Mutating a nanobody against an HPt domain-containing protein

The target is an HPt domain-containing protein: MIEPNLNYIEQLARGDDSIRQTLIQVIKDEFPDEKKEYFECLKTKNSEIIASNVHRIKHKFSILGLETSYNSAVKLEEVLRNNQSNQGLQEEFENTLAAITKYLKTI

The starting nanobody, numbered sequentially along its chain: QVQLQESGGGLVQAGGSLRLSCAASGGTSDLDFMGWFRQAPGKEREFVAASFVFLSFTYYADSVRGRFTISRDNAKNTVYLEMNSLKPEDTAVYYCAAQDYPPSLGIGEEAFDFWGQGTQVTVSS

Modelled complex:
Amino acid sequence: MIEPNLNYIEQLARGDDSIRQTLIQVIKDEFPDEKKEYFECLKTKNSEIIASNVHRIKHKFSILGLETSYNSAVKLEEVLRNNQSNQGLQEEFENTLAAITKYLKTI
Amino acid sequence: QVQLQESGGGLVQAGGSLRLSCAASGGTSDLDFMGWFRQAPGKEREFVAASFVFLSFTYYADSVRGRFTISRDNAKNTVYLEMNSLKPEDTAVYYCAAQDYPPSLGIGEEAFDFWGQGTQVTVSS
Repeated sequence: MIEPNLNYIEQLARGDDSIRQTLIQVIKDEFPDEKKEYFECLKTKNSEIIASNVHRIKHKFSILGLETSYNSAVKLEEVLRNNQSNQGLQEEFENTLAAITKYLKTI
Repeated sequence: QVQLQESGGGLVQAGGSLRLSCAASGGTSDLDFMGWFRQAPGKEREFVAASFVFLSFTYYADSVRGRFTISRDNAKNTVYLEMNSLKPEDTAVYYCAAQDYPPSLGIGEEAFDFWGQGTQVTVSS
């Protein structure tokens, strides 16, 4: 189950609520455009460009405590940089995008 | 192996400015949190500033906030420290540092996995 959380963000903030809120807001500001760009890049069918988008987005998986999703994104990135595809890894990546989208509305 | 190389140190008068650079090479694709420490003679190494590569967020030590700016050039895998309004107490060896994935979150020395060799900054009265 894909369960985003604030554990890493709270460690970064070290109890400073202003830092915590800023980190959350930066993710809210950046993630929707990154998700949109990923889906736009899929239309190009350029594996290298798609891999670059996966590479950037996976770091938000890490900061939202999604270690398993991050590791799967690393595998997807590798497949794409080898000019290949993997439907299962792509679906897992996109499911994670949806889970994050839903989660960001609750915080 | 990740390698970090600092440049841009030197001698400057109080009130002056310097810009430090840190170039990362050798398997840098997962480096996310990078920054700067400094060590003055006879003192412990202390945190100065850090930035995420893939998130628009920066940290600064209170002693440099408002005077120093950290930035990054992703195309060059380079992080910069622009130092303005320099004071004699800013005299130190400045070290570039980076965290590997999975990150040990924090700004203490123990949270950073890779280190440069340092560049001297001397601020004269």

Every structure and binding effect described here is a computational prediction, not a measurement.

The first variant is p.Pro103Phe, at a CDR3 proline that only grazes target Tyr8 and Ser62. For predicted binding, the mutation is beneficial, and it becomes the baseline. The phenyl ring lies against target Ser62, Gly65, Leu66, Glu67 and Tyr70, probably covering surface that proline cannot reach.

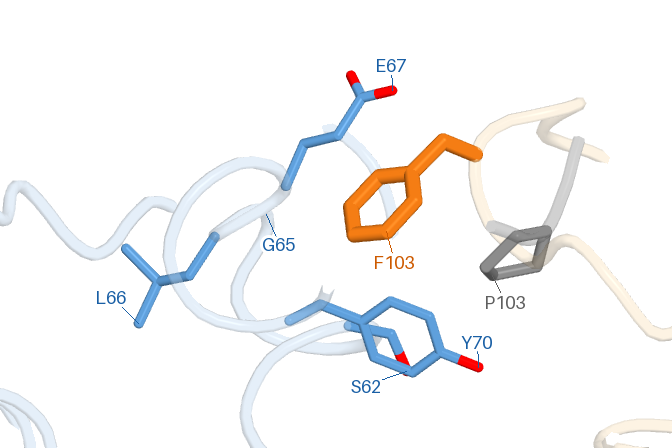
The p.Pro103Phe site, with the old side chain (gray) overlaid on the new pose, the new one in orange, and target Ser62, Gly65, Leu66, Glu67 and Tyr70 in blue. The close-ups each come from a single predicted structure, whose polar contacts are dashed; some don't hold up in repeat predictions, and the text doesn't count them.

In p.Ser29Asp + p.Ile107Val, the CDR1 serine has no persistent contact and the CDR3 isoleucine rests on target Arg14. With both introduced, modelled affinity holds steady, and the baseline stays. Binder Asp29 makes a backbone hydrogen bond to target His55 while Val107 loses touch with the target, so a small gain and loss may cancel.

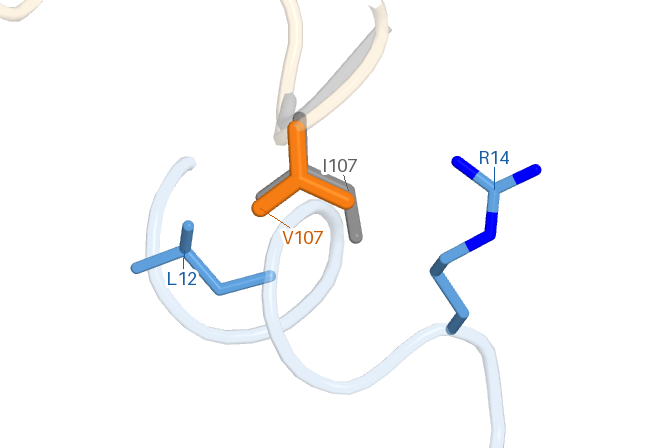
The p.Ile107Val site beside target Leu12 and Arg14.

Next is p.Phe57Ile + p.Pro102Gly + p.Phe103Tyr. Binder Phe57, in CDR2, sits on target Ile19, Thr22 and Leu23, while binder Pro102 and Phe103 share target Ser62 and Tyr70. In silico, this looks like a severe downgrade. No reliable pose emerges, so contacts cannot tell us which mutation is responsible.

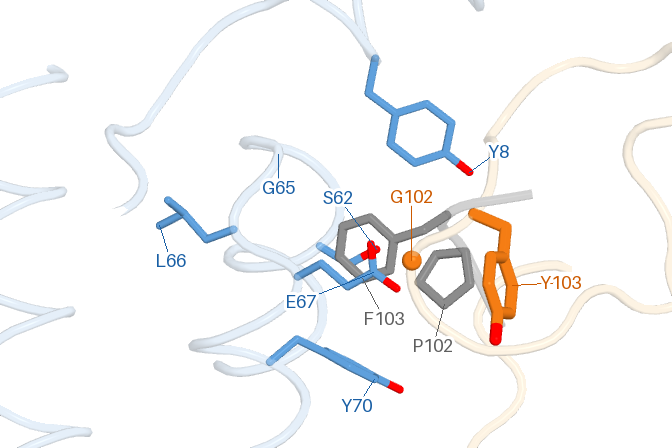
The p.Pro102Gly + p.Phe103Tyr sites near target Tyr8, Ser62, Glu67 and Tyr70.

The variant p.Phe54Leu + p.Gly106His replaces a CDR2 ring lying against target His55, Arg56 and His59, and a CDR3 glycine skimming target Tyr8 and Gln11. As a result, predicted affinity decreases sharply. Again the binder cannot be placed reliably; losing the flat ring and crowding the glycine site are both plausible causes.

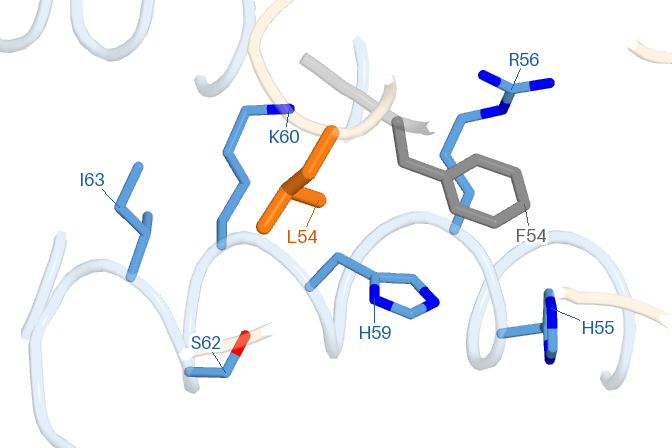
The p.Phe54Leu site laid onto the earlier pose, with target His55, Arg56, His59 and Lys60.

In p.Ser29Asp + p.Phe33Arg + p.Leu55Ile, neither CDR1 residue has a stable contact, and the CDR2 leucine touches target Val26 and Lys60. As far as computed binding goes, the trio is beneficial and is carried forward. Binder Ile55 meets target Lys60 and Ile63, binder Arg33 brushes target Tyr8 and Leu12, and binder Asp29 makes its backbone bond to target His55. The branched isoleucine may fit this helix better, but the credit cannot be divided.

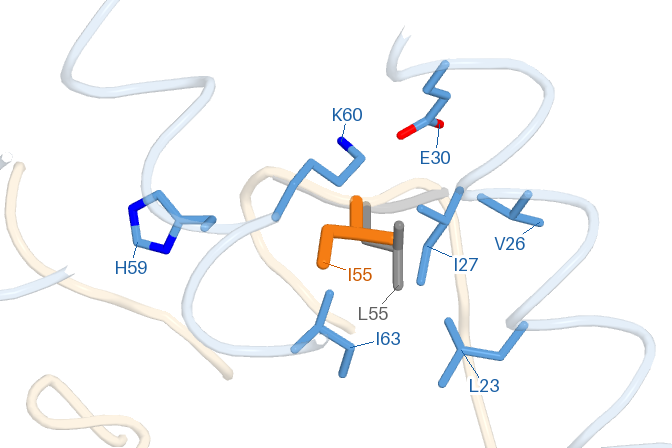
The p.Leu55Ile site among target Val26, His59, Lys60 and Ile63.

The mutation p.Phe103Lys removes the ring covering the target patch from Ser62 to Tyr70. With lysine there, predicted affinity falls. It finds no lasting partner, even with target Glu67 nearby, and binder Tyr101 loses its hydrogen bond to that glutamate. The site seems to reward nonpolar coverage over complementary charge.

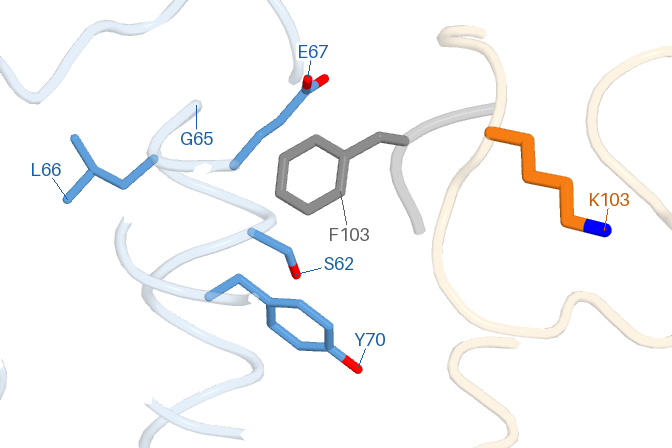
The p.Phe103Lys site facing target Ser62, Gly65, Leu66, Glu67 and Tyr70.

The variant p.Phe54Ser + p.Asp100Ser + p.Phe103Leu changes the rings on target His55 and Tyr70, plus a CDR3 aspartate just reaching that tyrosine. Checked computationally, it looks like a major downgrade. Binder Ser54 touches target His59 and Ile63 but not His55 or Arg56, and binder Leu103 reaches only target Tyr8 and Ser62. Shrinking both rings probably sacrifices too much buried surface.

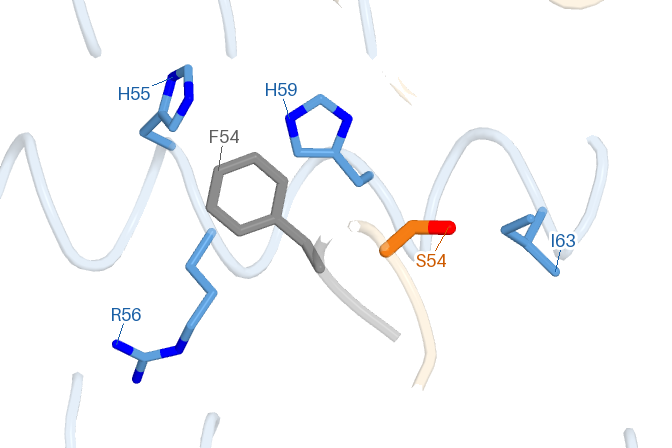
The p.Phe54Ser site with target His55, Arg56, His59 and Ile63.

In p.Phe54Tyr + p.Pro102Val, the old ring lies on target His55, Arg56 and His59, and the proline on target Ser62 and Tyr70. Predicted affinity holds, so the baseline is unchanged. Both replacements keep that packing, and binder Tyr54 trades a backbone hydrogen bond to target Lys60 for a bond to target His55. The aromatic face appears to be what matters.

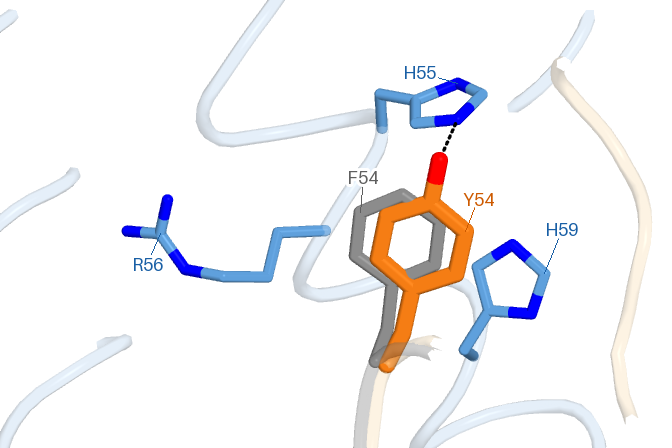
The p.Phe54Tyr site against target His55, Arg56 and His59.

The pair p.Leu31Val + p.Gly106Ile alters marginal contacts, from CDR1 to target His59 and from CDR3 to target Gln11. For modelled binding, it is detrimental. Binder Val31 has no regular contact and Ile106 still only grazes target Gln11, which explains little; the loop may need glycine's flexibility.

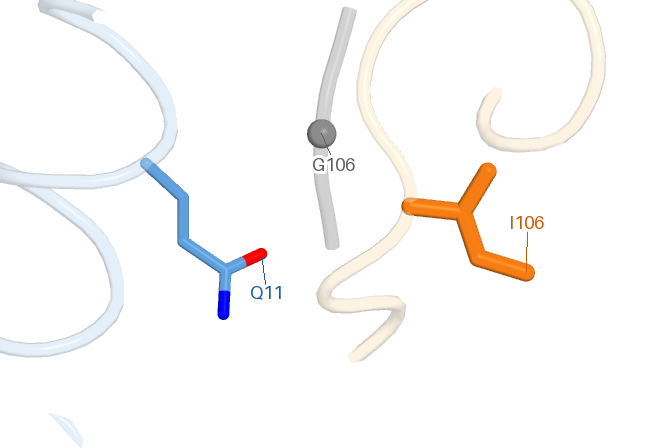
The p.Gly106Ile site next to target Gln11.

In p.Ser56Asp + p.Phe57Lys, the CDR2 serine hydrogen-bonds to target Glu30 through backbone and side chain, and the ring covers target Ile19, Thr22 and Leu23. With these introduced, expected affinity falls steeply. Binder Asp56 disengages, and Lys57 scarcely reaches target Leu23. Repulsion from the glutamate and a charge on a greasy patch could both contribute.

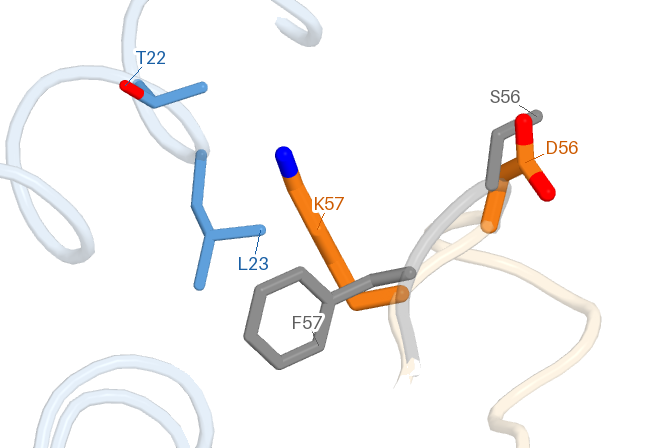
The p.Ser56Asp + p.Phe57Lys sites, old binder overlaid on the new pose, with target Thr22 and Leu23.

The variant p.Phe54Trp + p.Tyr101Phe enlarges the ring on target His55, Arg56 and His59 and removes the hydroxyl of a CDR3 tyrosine bonded to target Glu67. In silico it looks like a wash, and it is not kept. Tryptophan preserves the packing without the backbone bond to target Lys60, and phenylalanine merely brushes the glutamate. Binder position 54 seems to accept various aromatics.

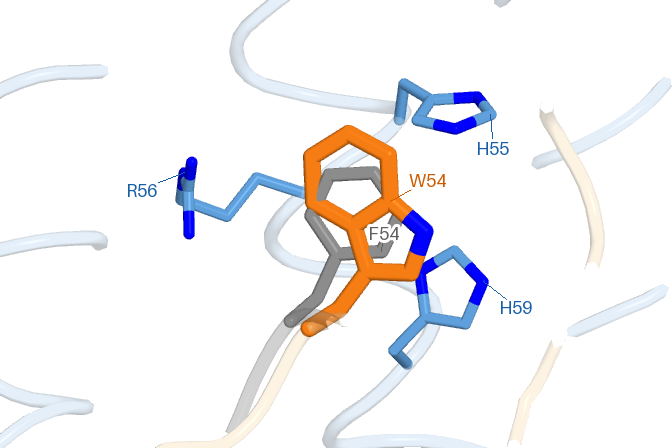
The p.Phe54Trp site against target His55, Arg56 and His59.

On its own, p.Ser56Arg replaces the serine bonded to target Glu30. As a result, computed affinity decreases. Arginine keeps the backbone bond but loses the side-chain one, and no salt bridge appears. A short hydroxyl probably suits the geometry better than a long cation.

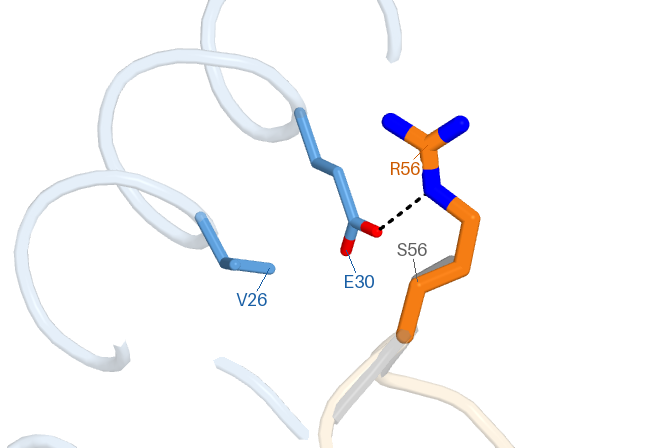
The p.Ser56Arg site with target Val26 and Glu30.

In p.Phe52Val + p.Phe57Trp, one CDR2 ring spans target Tyr8, Leu12 and Ile63, and the other target Ile19, Thr22 and Leu23. For predicted binding, the pair is strongly detrimental. Valine gives up target Ile63, tryptophan adds target Leu12, and binder Phe54 comes off target His55 and Arg56. Redistributing bulk may unseat the whole loop.

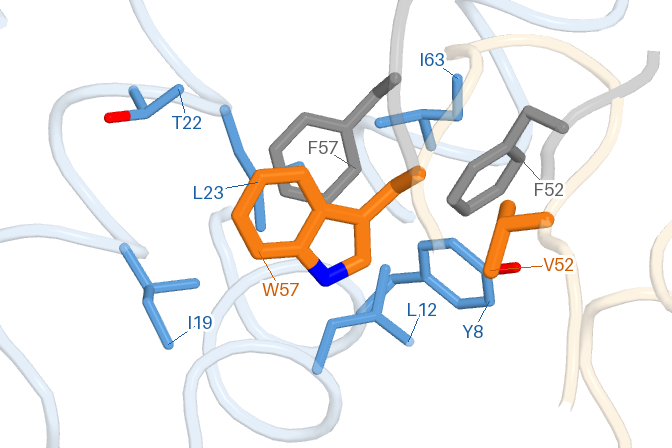
The p.Phe52Val + p.Phe57Trp sites with target Tyr8, Leu12, Ile19, Thr22, Leu23 and Ile63.

The mutation p.Phe103Tyr adds a hydroxyl to the ring on target Ser62, Gly65, Leu66, Glu67 and Tyr70. With it introduced, modelled affinity falls. The ring picks up target Tyr8 but leaves Gly65, Leu66 and Tyr70, suggesting that its original seat cannot accommodate a polar tip.

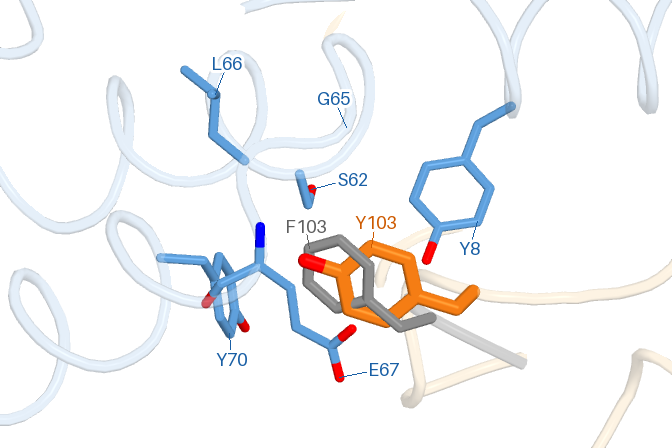
The p.Phe103Tyr site with target Tyr8, Ser62, Gly65, Leu66, Glu67 and Tyr70.

In p.Asp32Tyr + p.Ile107Val, the CDR1 aspartate hydrogen-bonds to target His59, and the isoleucine touches target Leu12 and Arg14. Computationally this looks like an upgrade, and it becomes the baseline. Binder Tyr32 packs against target Tyr8, His59 and Ser62 and hydrogen-bonds to that serine, while binder Val107 settles on target Tyr8, Gln11 and Leu12. The tyrosine plausibly helps by combining packing with a polar bond, though neither mutation is tested alone.

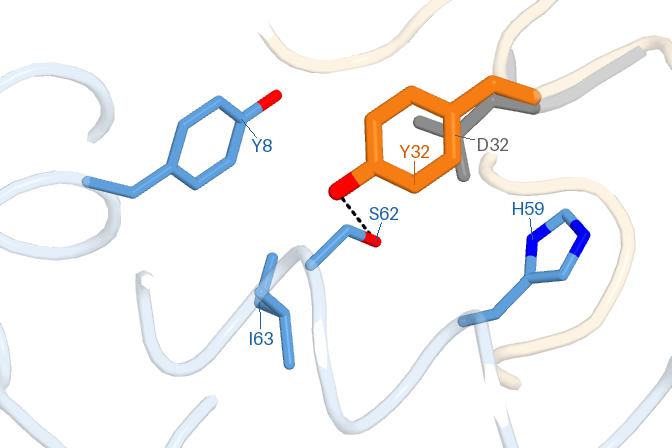
The p.Asp32Tyr site among target Tyr8, His59, Ser62 and Ile63.

The variant p.Asp29His + p.Tyr32Leu replaces that tyrosine and the aspartate whose backbone bonds to target His55. As a result, predicted affinity decreases. Binder His29 adds hydrogen bonds to target His55 and Glu77, but binder Leu32 retains only target His59, and binder Tyr101 loses target Glu67 and Tyr70. The losses apparently outweigh the histidine's gains.

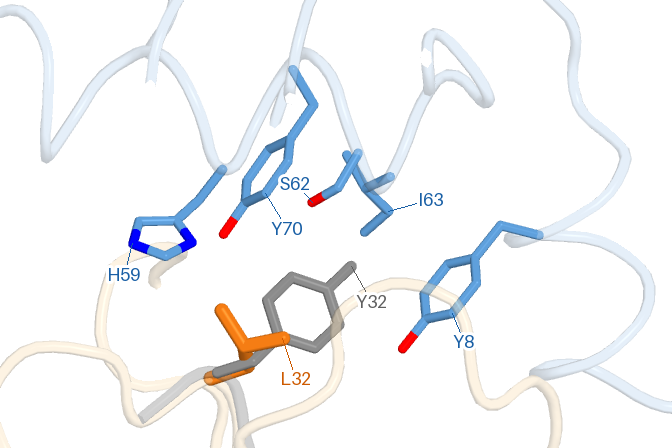
The p.Tyr32Leu site with target Tyr8, His59, Ser62, Ile63 and Tyr70.

In p.Arg33Tyr + p.Phe57Val + p.Val107Ile, the arginine skims target Tyr8 and Leu12, the ring covers target Ile19, Thr22 and Leu23, and the valine rests on target Tyr8, Gln11 and Leu12. As far as computed binding goes, the set is highly detrimental. Binder Tyr33 finds no stable partner, binder Val57 keeps only target Leu23, and binder Ile107 just grazes target Arg14. Lost hydrophobic packing is a likely cause.

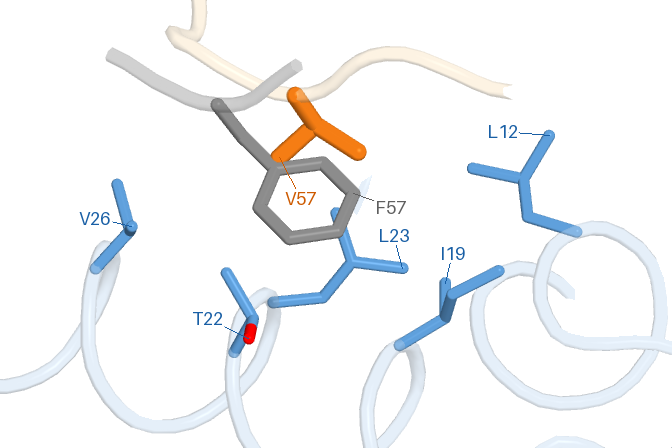
The p.Phe57Val site with target Leu12, Ile19, Thr22, Leu23 and Val26.

The best design, predicted to bind far better than the start and with a confidently modelled interface, carries p.Ser29Asp + p.Asp32Tyr + p.Phe33Arg + p.Leu55Ile + p.Pro103Phe + p.Ile107Val: QVQLQESGGGLVQAGGSLRLSCAASGGTDDLYRMGWFRQAPGKEREFVAASFVFISFTYYADSVRGRFTISRDNAKNTVYLEMNSLKPEDTAVYYCAAQDYPFSLGVGEEAFDFWGQGTQVTVSS

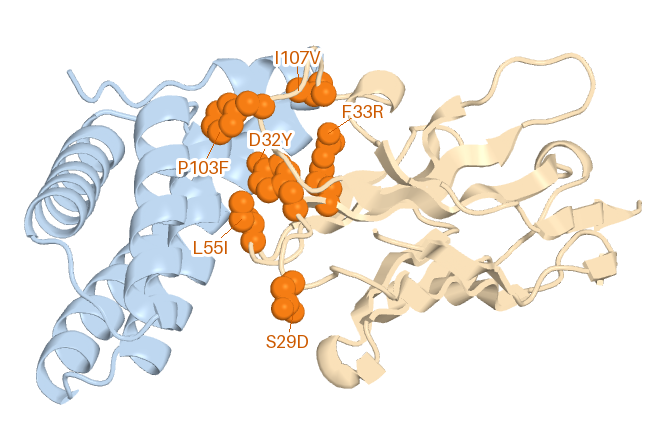
The final complex, with the target pale blue, the binder pale orange and side chains that differ from the start as orange spheres.

The predictions favor a binder that lays aromatic rings across the target's helices. The clearest case is binder Phe103, on the patch from target Ser62 to Tyr70, where it beats proline, lysine and even tyrosine. Binder position 54 takes phenylalanine, tyrosine or tryptophan against target His55, Arg56 and His59, and binder Tyr32 links target Tyr8 to His59 and Ser62. Binder Phe52 and Phe57 cover the nonpolar surface around target Leu12 and Leu23, supported by binder Ile55 and Val107. Every variant replacing Phe57 fares far worse, though always alongside other mutations. Opposite target Glu30, the preference is for a small hydrogen-bonding residue, binder Ser56. The predictions argue against swapping the interface rings for smaller or charged side chains, against choosing a residue for opposite charge alone and, more tentatively, against adding bulk at binder Gly106.